# Mutating a nanobody against ribosomal silencing factor RsfS

The target is RsfS from Cyanobacteriota, a silencing factor that keeps the large and small ribosomal subunits from joining.

Target sequence: MRDRDQLNQSSTIATNPEAQGESQRLAWTIAQAASELQAEDIVLLQVTEVSYLADYFILATGNSKTQVRAISDAIQAKVASQTQQHPVRMEGQAERNWILQDYGDAIAHILLPEEREFYNIEAFWGHAERIDFQST

Starting nanobody, 118 residues: EVQLVESGGGLVQPGRSLTLSCAASGFTVSDYAMGWYRQAPGKQRELVAAINDGNTNYADSVKGRFTISRDNAKNSIYLQMNSLRPEDTALYYCARIDPRVGPSDTVWGQGTQVTVSS

Structure prediction before any mutation:
Amino acid sequence: MRDRDQLNQSSTIATNPEAQGESQRLAWTIAQAASELQAEDIVLLQVTEVSYLADYFILATGNSKTQVRAISDAIQAKVASQTQQHPVRMEGQAERNWILQDYGDAIAHILLPEEREFYNIEAFWGHAERIDFQST
Amino acid sequence: EVQLVESGGGLVQPGRSLTLSCAASGFTVSDYAMGWYRQAPGKQRELVAAINDGNTNYADSVKGRFTISRDNAKNSIYLQMNSLRPEDTALYYCARIDPRVGPSDTVWGQGTQVTVSS
């Protein structure tokens, strides 16, 4: 008999990208692109319960401004290729301390480590379902 | 005219309590994620307490001692700080965070100084 707690952990959900609808597939695609560019601490937060916001926030850390830009570019390319979606809005491309890509149903956040620690966006959504992404 | 104005800081002895206030204008606090940050001398600004859609979260160092709350009628948030310690000495800032818009829409107050000392 498998351990029930391990079957309920987020890693099982994160390895099955087609178990949920279109918004979860989009969020998975974003996380996978970040992982392929070796982003650190990739986290998905399910935030469906808040008005006008997305279904998911995807947070990822790039360790340099160059890597933050590279992760951002890779996400755009993979999302376009796999879902034909493009960001409706982007912020932070010039400074690259924190790049935001808004796809409507999902919002990608790519941050330098000090920016991620400073803003601590995750703390504002502490009751959202948290999925620590593990690459496949 | 989006503004946040903190008040209530001061010098207090260890073990005492203090209440910080943050009055917002130009937007409705209940529509946004709001937080208290602090910056100790020589340190990076850190999140202390967050309130979003009725849910609260706290840094481990203040959990059980600090309470964030919101008063929609006064369009304000508060930080009740109990059992204050010298390491709580910092400049305390109120902030509005909008994760859909990103860093360009973060709003900061001017800060209010809290000093915990004998």

The site has two parts. One is a strand surface carrying target R89, E91, W98, L100, D102 and H109. The other is a stretch of helix and loop with the target aromatics F118, Y119, F124 and W125. The nanobody lays CDR3 across the strands, while side chains from its framework and all three CDRs gather around target F124.

Numbering runs sequentially along each chain, with no antibody scheme applied. The structures and binding effects may be plausible, but all are computed and none is measured. Each candidate is built on, and compared with, the best design so far, which I call the baseline.

## D31N, N52D and G102T

Against the starting baseline, the D31N, N52D, G102T variant loses on predicted affinity. In CDR2, N52 packs against target F124 and hydrogen-bonds to its backbone; aspartate trades that for a bond to target W125. In CDR1, N31 gains a backbone bond to target Y52. In CDR3, T102 bonds to target E91, but binder S104 lets go of that residue. I suspect the new bonds fail to repay the old ones.

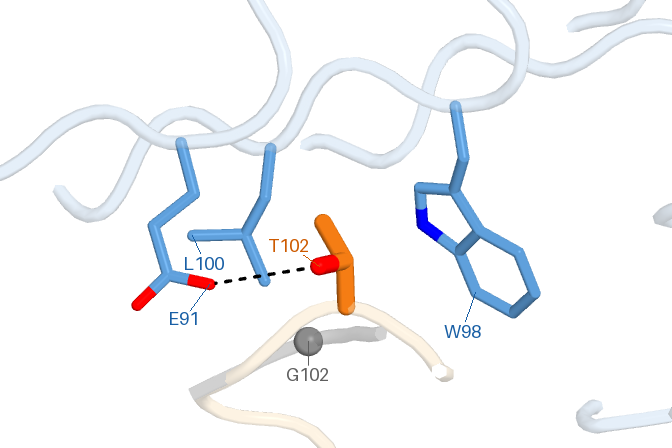
G102T beside target E91, W98 and L100, with the old residue in gray, the new side chain in orange and the target in blue. The close-ups each come from a single predicted structure, whose polar contacts are dashed; the text follows the consensus of the predictions, so the two can differ.

## D31G, P99S and P103N

My read on D31G, P99S and P103N is a probable loss in modelled affinity. Binder position 31 has no lasting contact either way, and N103 keeps target W98 while adding Y119. In CDR3, S99 still lies against target F57 and W125, but the backbone hydrogen bond to target H109 disappears. Proline may hold this part of the loop in a useful shape.

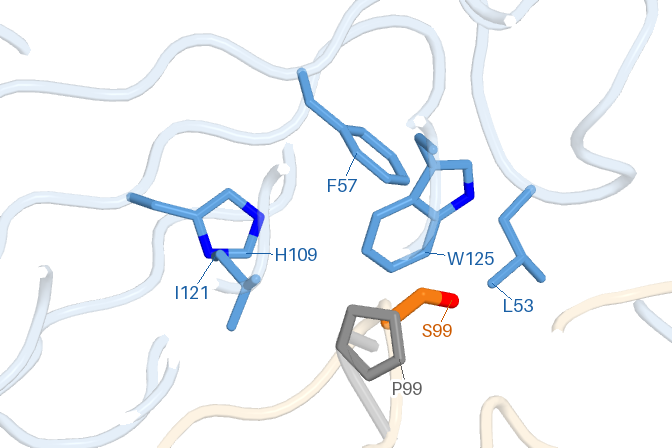
P99S among target L53, F57, H109, I121 and W125.

## I97P and P103E

The computed outcome for I97P with P103E, relative to the baseline, is a loss. At the base of CDR3, proline keeps the contact with target F124. Binder E103 gains a hydrogen bond to target Y119 but brings its negative charge near target E115. Either that repulsion or proline's backbone restriction could be responsible.

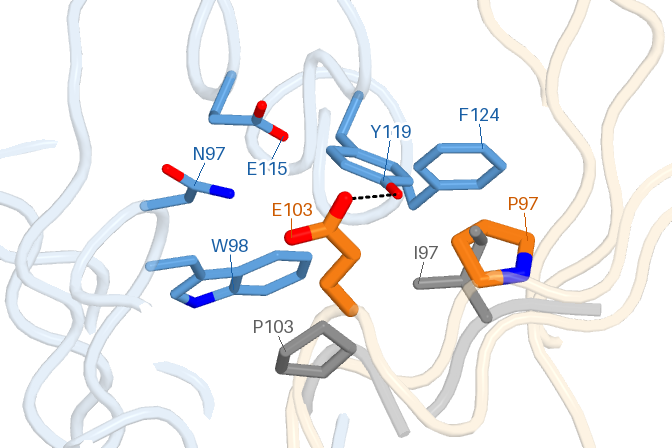
P103E and I97P with target W98, E115, Y119 and F124.

## R100G

The R100G candidate roughly matches the baseline in predicted binding. This CDR3 arginine makes a salt bridge with target D102, bonds to the backbone of target G104 and rests against target L53 and I107. Glycine keeps only the backbone hydrogen bond to target R89. Perhaps desolvating and ordering the arginine costs about what its contacts return. A tie is not carried forward, so R100 stays.

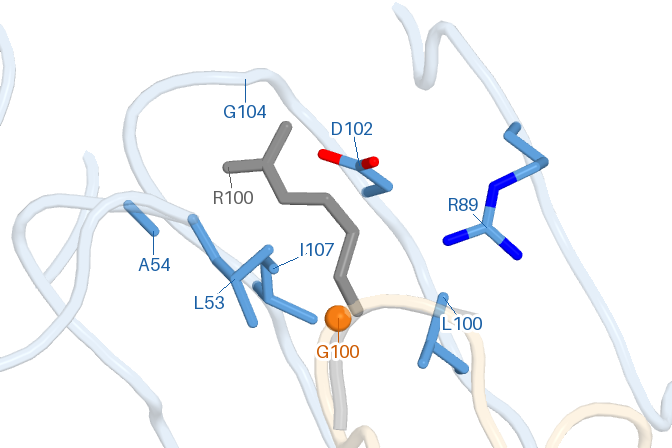
R100G with target L53, R89, D102, G104 and I107.

## G35P, R100L and G102R

Honestly, the G35P, R100L, G102R mutant looks like a step backward in the prediction. In CDR1, P35 presses on target F124, which glycine only grazes. Binder L100 gives up the salt bridge, though R100G suggests that is affordable. Binder R102 pairs with target E95 and contacts target E91, which loses its bond to binder S104 and now has the like charge of binder D105 nearby. Either that rearrangement or crowding by the proline might be the cost.

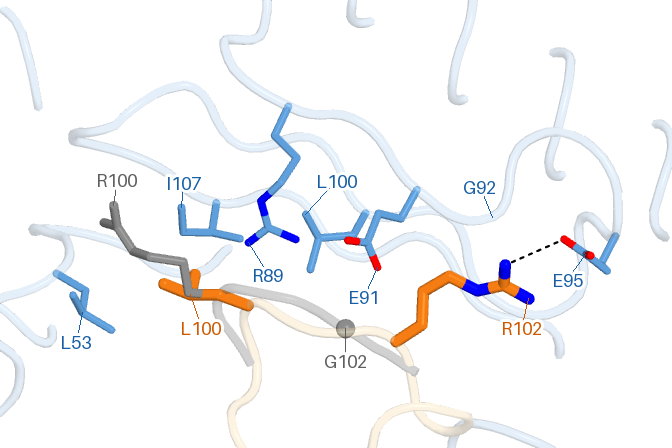
R100L and G102R with target L53, R89, E91, E95 and I107.

## G35I and N52A

Set against the baseline, G35I with N52A loses on computed affinity. Isoleucine adds packing against target F124, but alanine hardly reaches that residue and cannot make asparagine's hydrogen bond to its backbone. Binder P99 also loses its bond to target H109. Extra bulk beside the ring appears to be no substitute, although the two mutations cannot be separated.

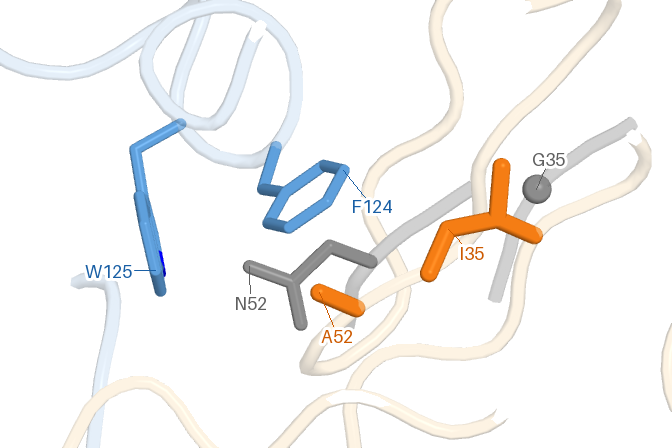
N52A and G35I next to target F124 and W125.

## G35F and P99I

I read G35F with P99I as probably a large loss in predicted affinity. The complex cannot be placed reliably, so there are no new contacts to interpret. From the baseline, I would guess that phenylalanine crowds target F124, while isoleucine disturbs the seat of CDR3 on target F57 and W125.

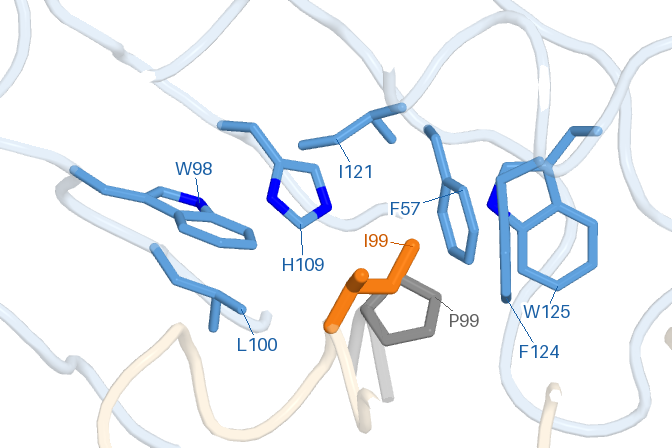
P99I with target F57, W98, H109, F124 and W125.

## R100G and V101A

For R100G with V101A, the modelled binding outcome is a wash. The arginine's side-chain contacts vanish again, while its backbone bond to target R89 survives. Binder V101 only brushes the strands, and alanine there adds a backbone bond to target R89. Neither original side chain seems essential in this setting.

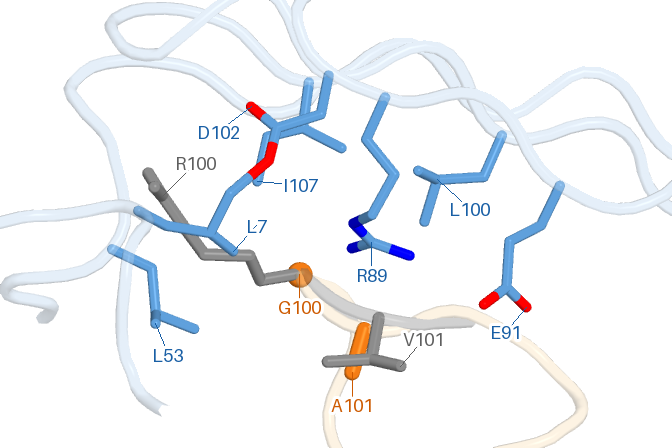
R100G and V101A near target L53, R89, E91 and D102.

## G102W

In predicted standing, G102W is about level with the baseline. The CDR3 glycine scarcely meets target W98 and L100, whereas tryptophan lies against target W98, Y119, I121 and F124. There is evidently room for a large ring, but the contacts do not explain why it brings no gain. The starting design remains the baseline.

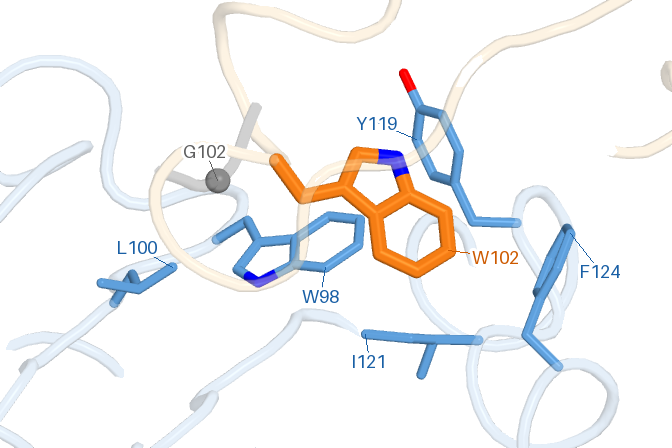
G102W among target W98, L100, Y119, I121 and F124.

## A33P and V101S

The A33P, V101S mutant looks like an improvement in computed binding. In CDR1, A33 touches target F124, and proline extends that contact to target W125. Binder S101, like valine, only skims target R89, E91 and L100. Proline's ring may suit the aromatics, and serine may be more comfortable near charged residues, but neither is tested alone. Both enter the baseline.

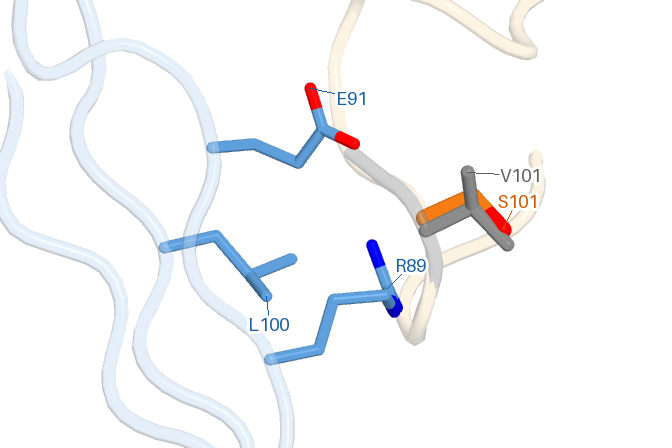
V101S facing target R89, E91 and L100.

## A50Y, N52R and P103L

Against the new baseline, the A50Y, N52R, P103L variant loses heavily on predicted affinity. No trustworthy pose emerges. In the baseline, binder A50 sits against target F124, binder N52 bonds to that residue's backbone, and binder P103 touches target W98. My suspicion is that tyrosine and arginine overfill the close-fitting CDR2 surface.

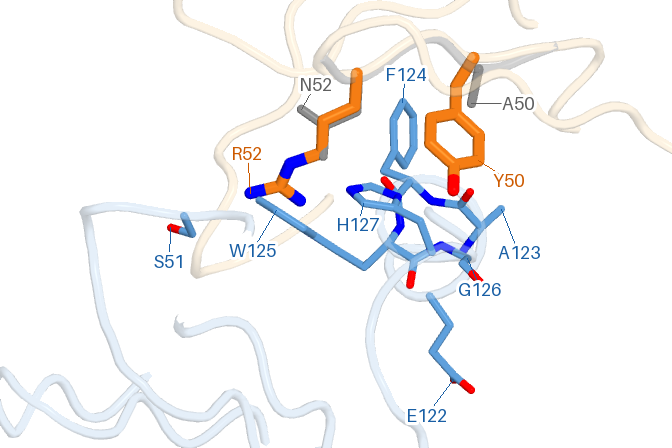
N52R and A50Y laid onto the earlier design's pose, near target A123, F124, W125 and H127.

## R100Y, S101T and G102K

My read on R100Y, S101T and G102K is probably no real difference in modelled affinity. Tyrosine gives up the salt bridge but bonds to target S51 and packs with target L53, F57 and I107. Binder T101 stays marginal. Binder K102 makes a backbone bond to target E91, which again loses binder S104 and has binder D105 close by. These exchanges may simply cancel, and the baseline stands.

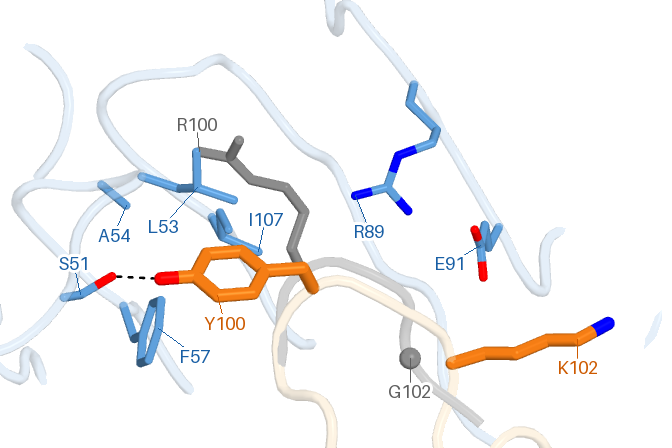
R100Y and G102K with target S51, L53, F57, E91 and I107.

## S30G, G102P and P103I

With the baseline as the comparison, the predicted outcome for S30G, G102P and P103I is a gain. Binder position 30 makes no steady contact before or after. Binder P102 settles against target W98, L100 and H109, where glycine offers little, and I103 keeps target W98 while adding E91. Nearby, binder S101 gains a hydrogen bond to target R89, and binder S104 a backbone bond to target E91.

I infer that the new proline and isoleucine seat CDR3 better on the strands, adding nonpolar packing while supporting the polar bonds. All three mutations are carried forward, with no way to divide the credit.

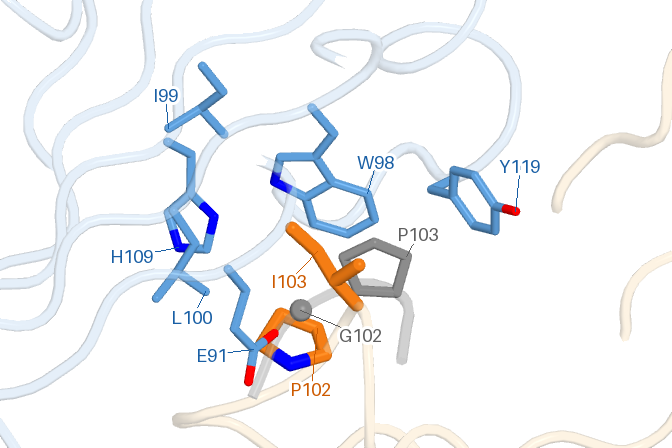
P103I and G102P with target E91, W98, L100 and H109.

## N52R, S101A and I103D

The set N52R, S101A and I103D falls far short of the baseline in computed binding. With no dependable pose, I can only reason from what is replaced. Arginine may break the CDR2 bond to the target F124 backbone, alanine removes the hydroxyl serving target R89 and E91, and aspartate would put a like charge beside that same glutamate.

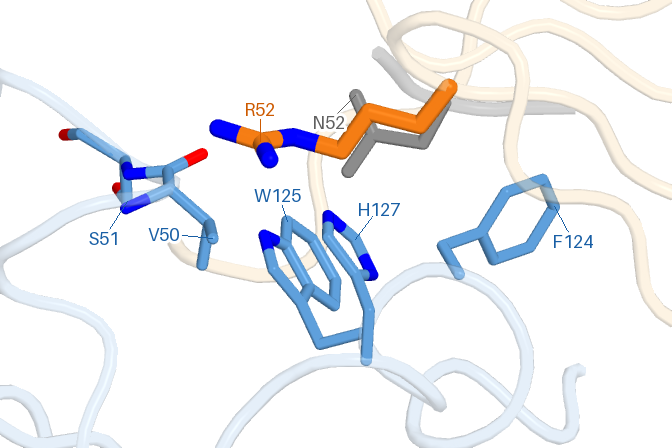
N52R laid onto the earlier design's pose, beside target V50, S51, F124, W125 and H127.

## S101R

Frankly, the S101R mutant looks like a wash in the prediction. Serine's hydrogen bonds to target R89 and E91 give way to an arginine lying against target R89 despite their like charges. That packing, with a new backbone bond from binder I103 to target E91, may offset the losses. The baseline keeps serine.

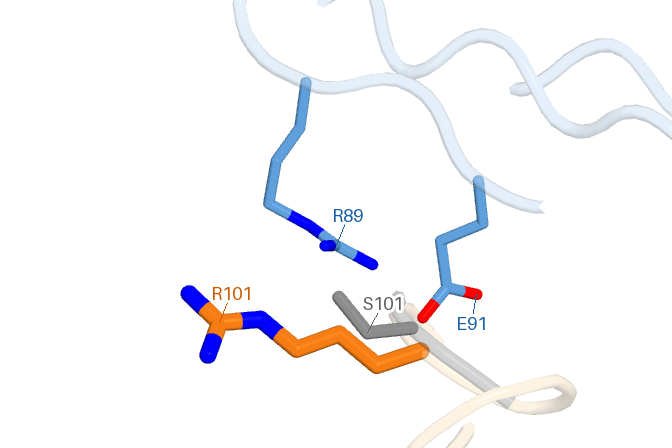
S101R beside target R89 and E91.

## I97A

Against the baseline, the I97A variant wins on predicted affinity. Alanine still touches target F124, and the added contacts appear elsewhere: binder P102 and T106 both pack against target Y119, and T106 also hydrogen-bonds to it. Trimming the base of CDR3 plausibly lets the loop close onto that tyrosine. Here the gain belongs to a single mutation, which joins the baseline.

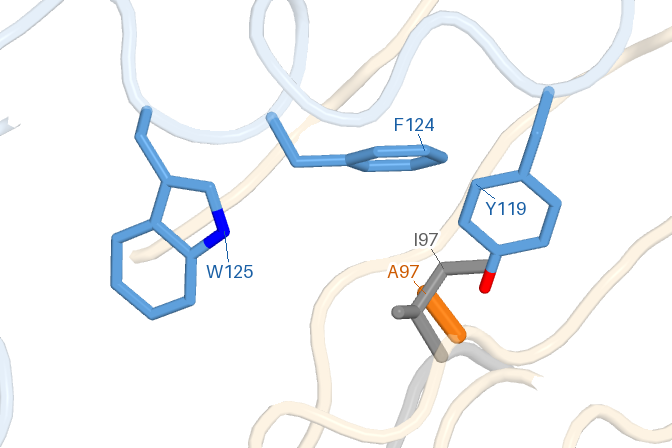
I97A with target Y119, F124 and W125.

## R100S, P102M and S104T

I take R100S, P102M and S104T to be probably a large loss in computed affinity. The binding geometry is too uncertain to read. The mutations remove the arginine's reach to target D102, replace the proline lying on target W98 and L100, and add a branch to a serine bonded to target E91. Together they may unseat CDR3.

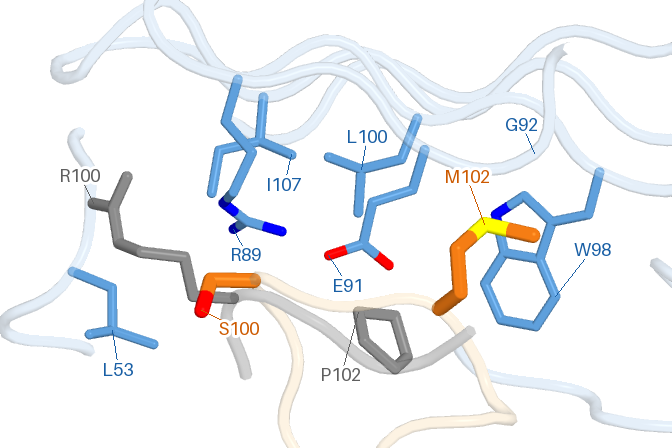
R100S and P102M with target L53, R89, E91, W98 and L100.

## R100M and T106R

For R100M with T106R, the predicted outcome against the baseline is a large loss. Methionine keeps the packing with target L53 and I107 but drops arginine's polar side-chain bonds. Binder R106 engages target Y119 much as threonine does. Elsewhere, binder Y37, A50 and P102 lose contact with target F118, A123 and H109, respectively. Since earlier baselines tolerate losing R100, I suspect the bulkier R106 shifts the interface, though no candidate isolates it.

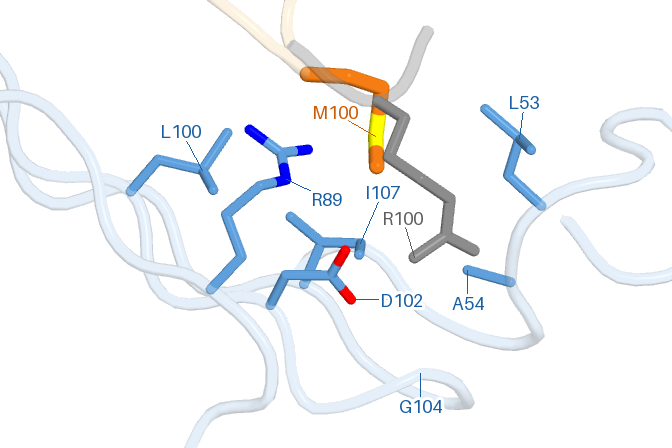
R100M with target L53, R89, D102, G104 and I107.

## The design with S30G, A33P, I97A, V101S, G102P and P103I

The best design overall carries these six mutations. Its predicted binding is far better than that of the starting nanobody, and its interface is modelled with confidence.

Final sequence: EVQLVESGGGLVQPGRSLTLSCAASGFTVGDYPMGWYRQAPGKQRELVAAINDGNTNYADSVKGRFTISRDNAKNSIYLQMNSLRPEDTALYYCARADPRSPISDTVWGQGTQVTVSS

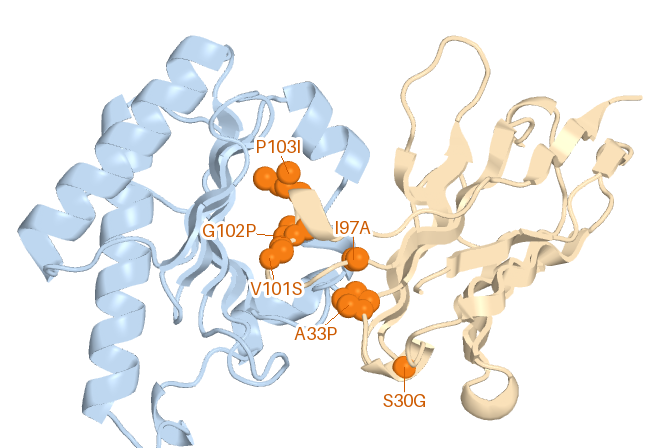
The whole final complex, with the target in pale blue, the binder in pale orange and side chains that differ from the start as orange spheres.

## What RsfS wants from a binder

The predictions favor a snug enclosure of target F124, formed by binder P33, Y37, L47, A50 and A97. Compact side chains seem to suit its CDR positions, with alanine at 97 the cleanest evidence. Alongside, framework Y37, Q44, R45 and W108 cover target F118, while binder N52 and N57 bond to the target backbone. I would keep binder G35, A50, N52 and P99, since every candidate that changes one is predicted to bind worse, although always with other mutations present.

On the strands, the predictions favor proline at binder 102 and isoleucine at 103 over target W98. Small hydroxyl residues flank them, with binder S104 bonding to target E91 and binder T106 to target Y119. Binder 100 and 101 are more permissive: even the R100 salt bridge is dispensable in earlier baselines, though that is not established for the final one.

The features to avoid, as far as these predictions go, are bulk at binder 35, 50 and 52, an acid at 103 near target E91 and E115, and possibly a long side chain at 106. Added contacts alone do not ensure a predicted gain, as G102W shows. The favored changes are those that appear to let the loops settle while keeping their hydrogen bonds to target E91 and the target F124 backbone.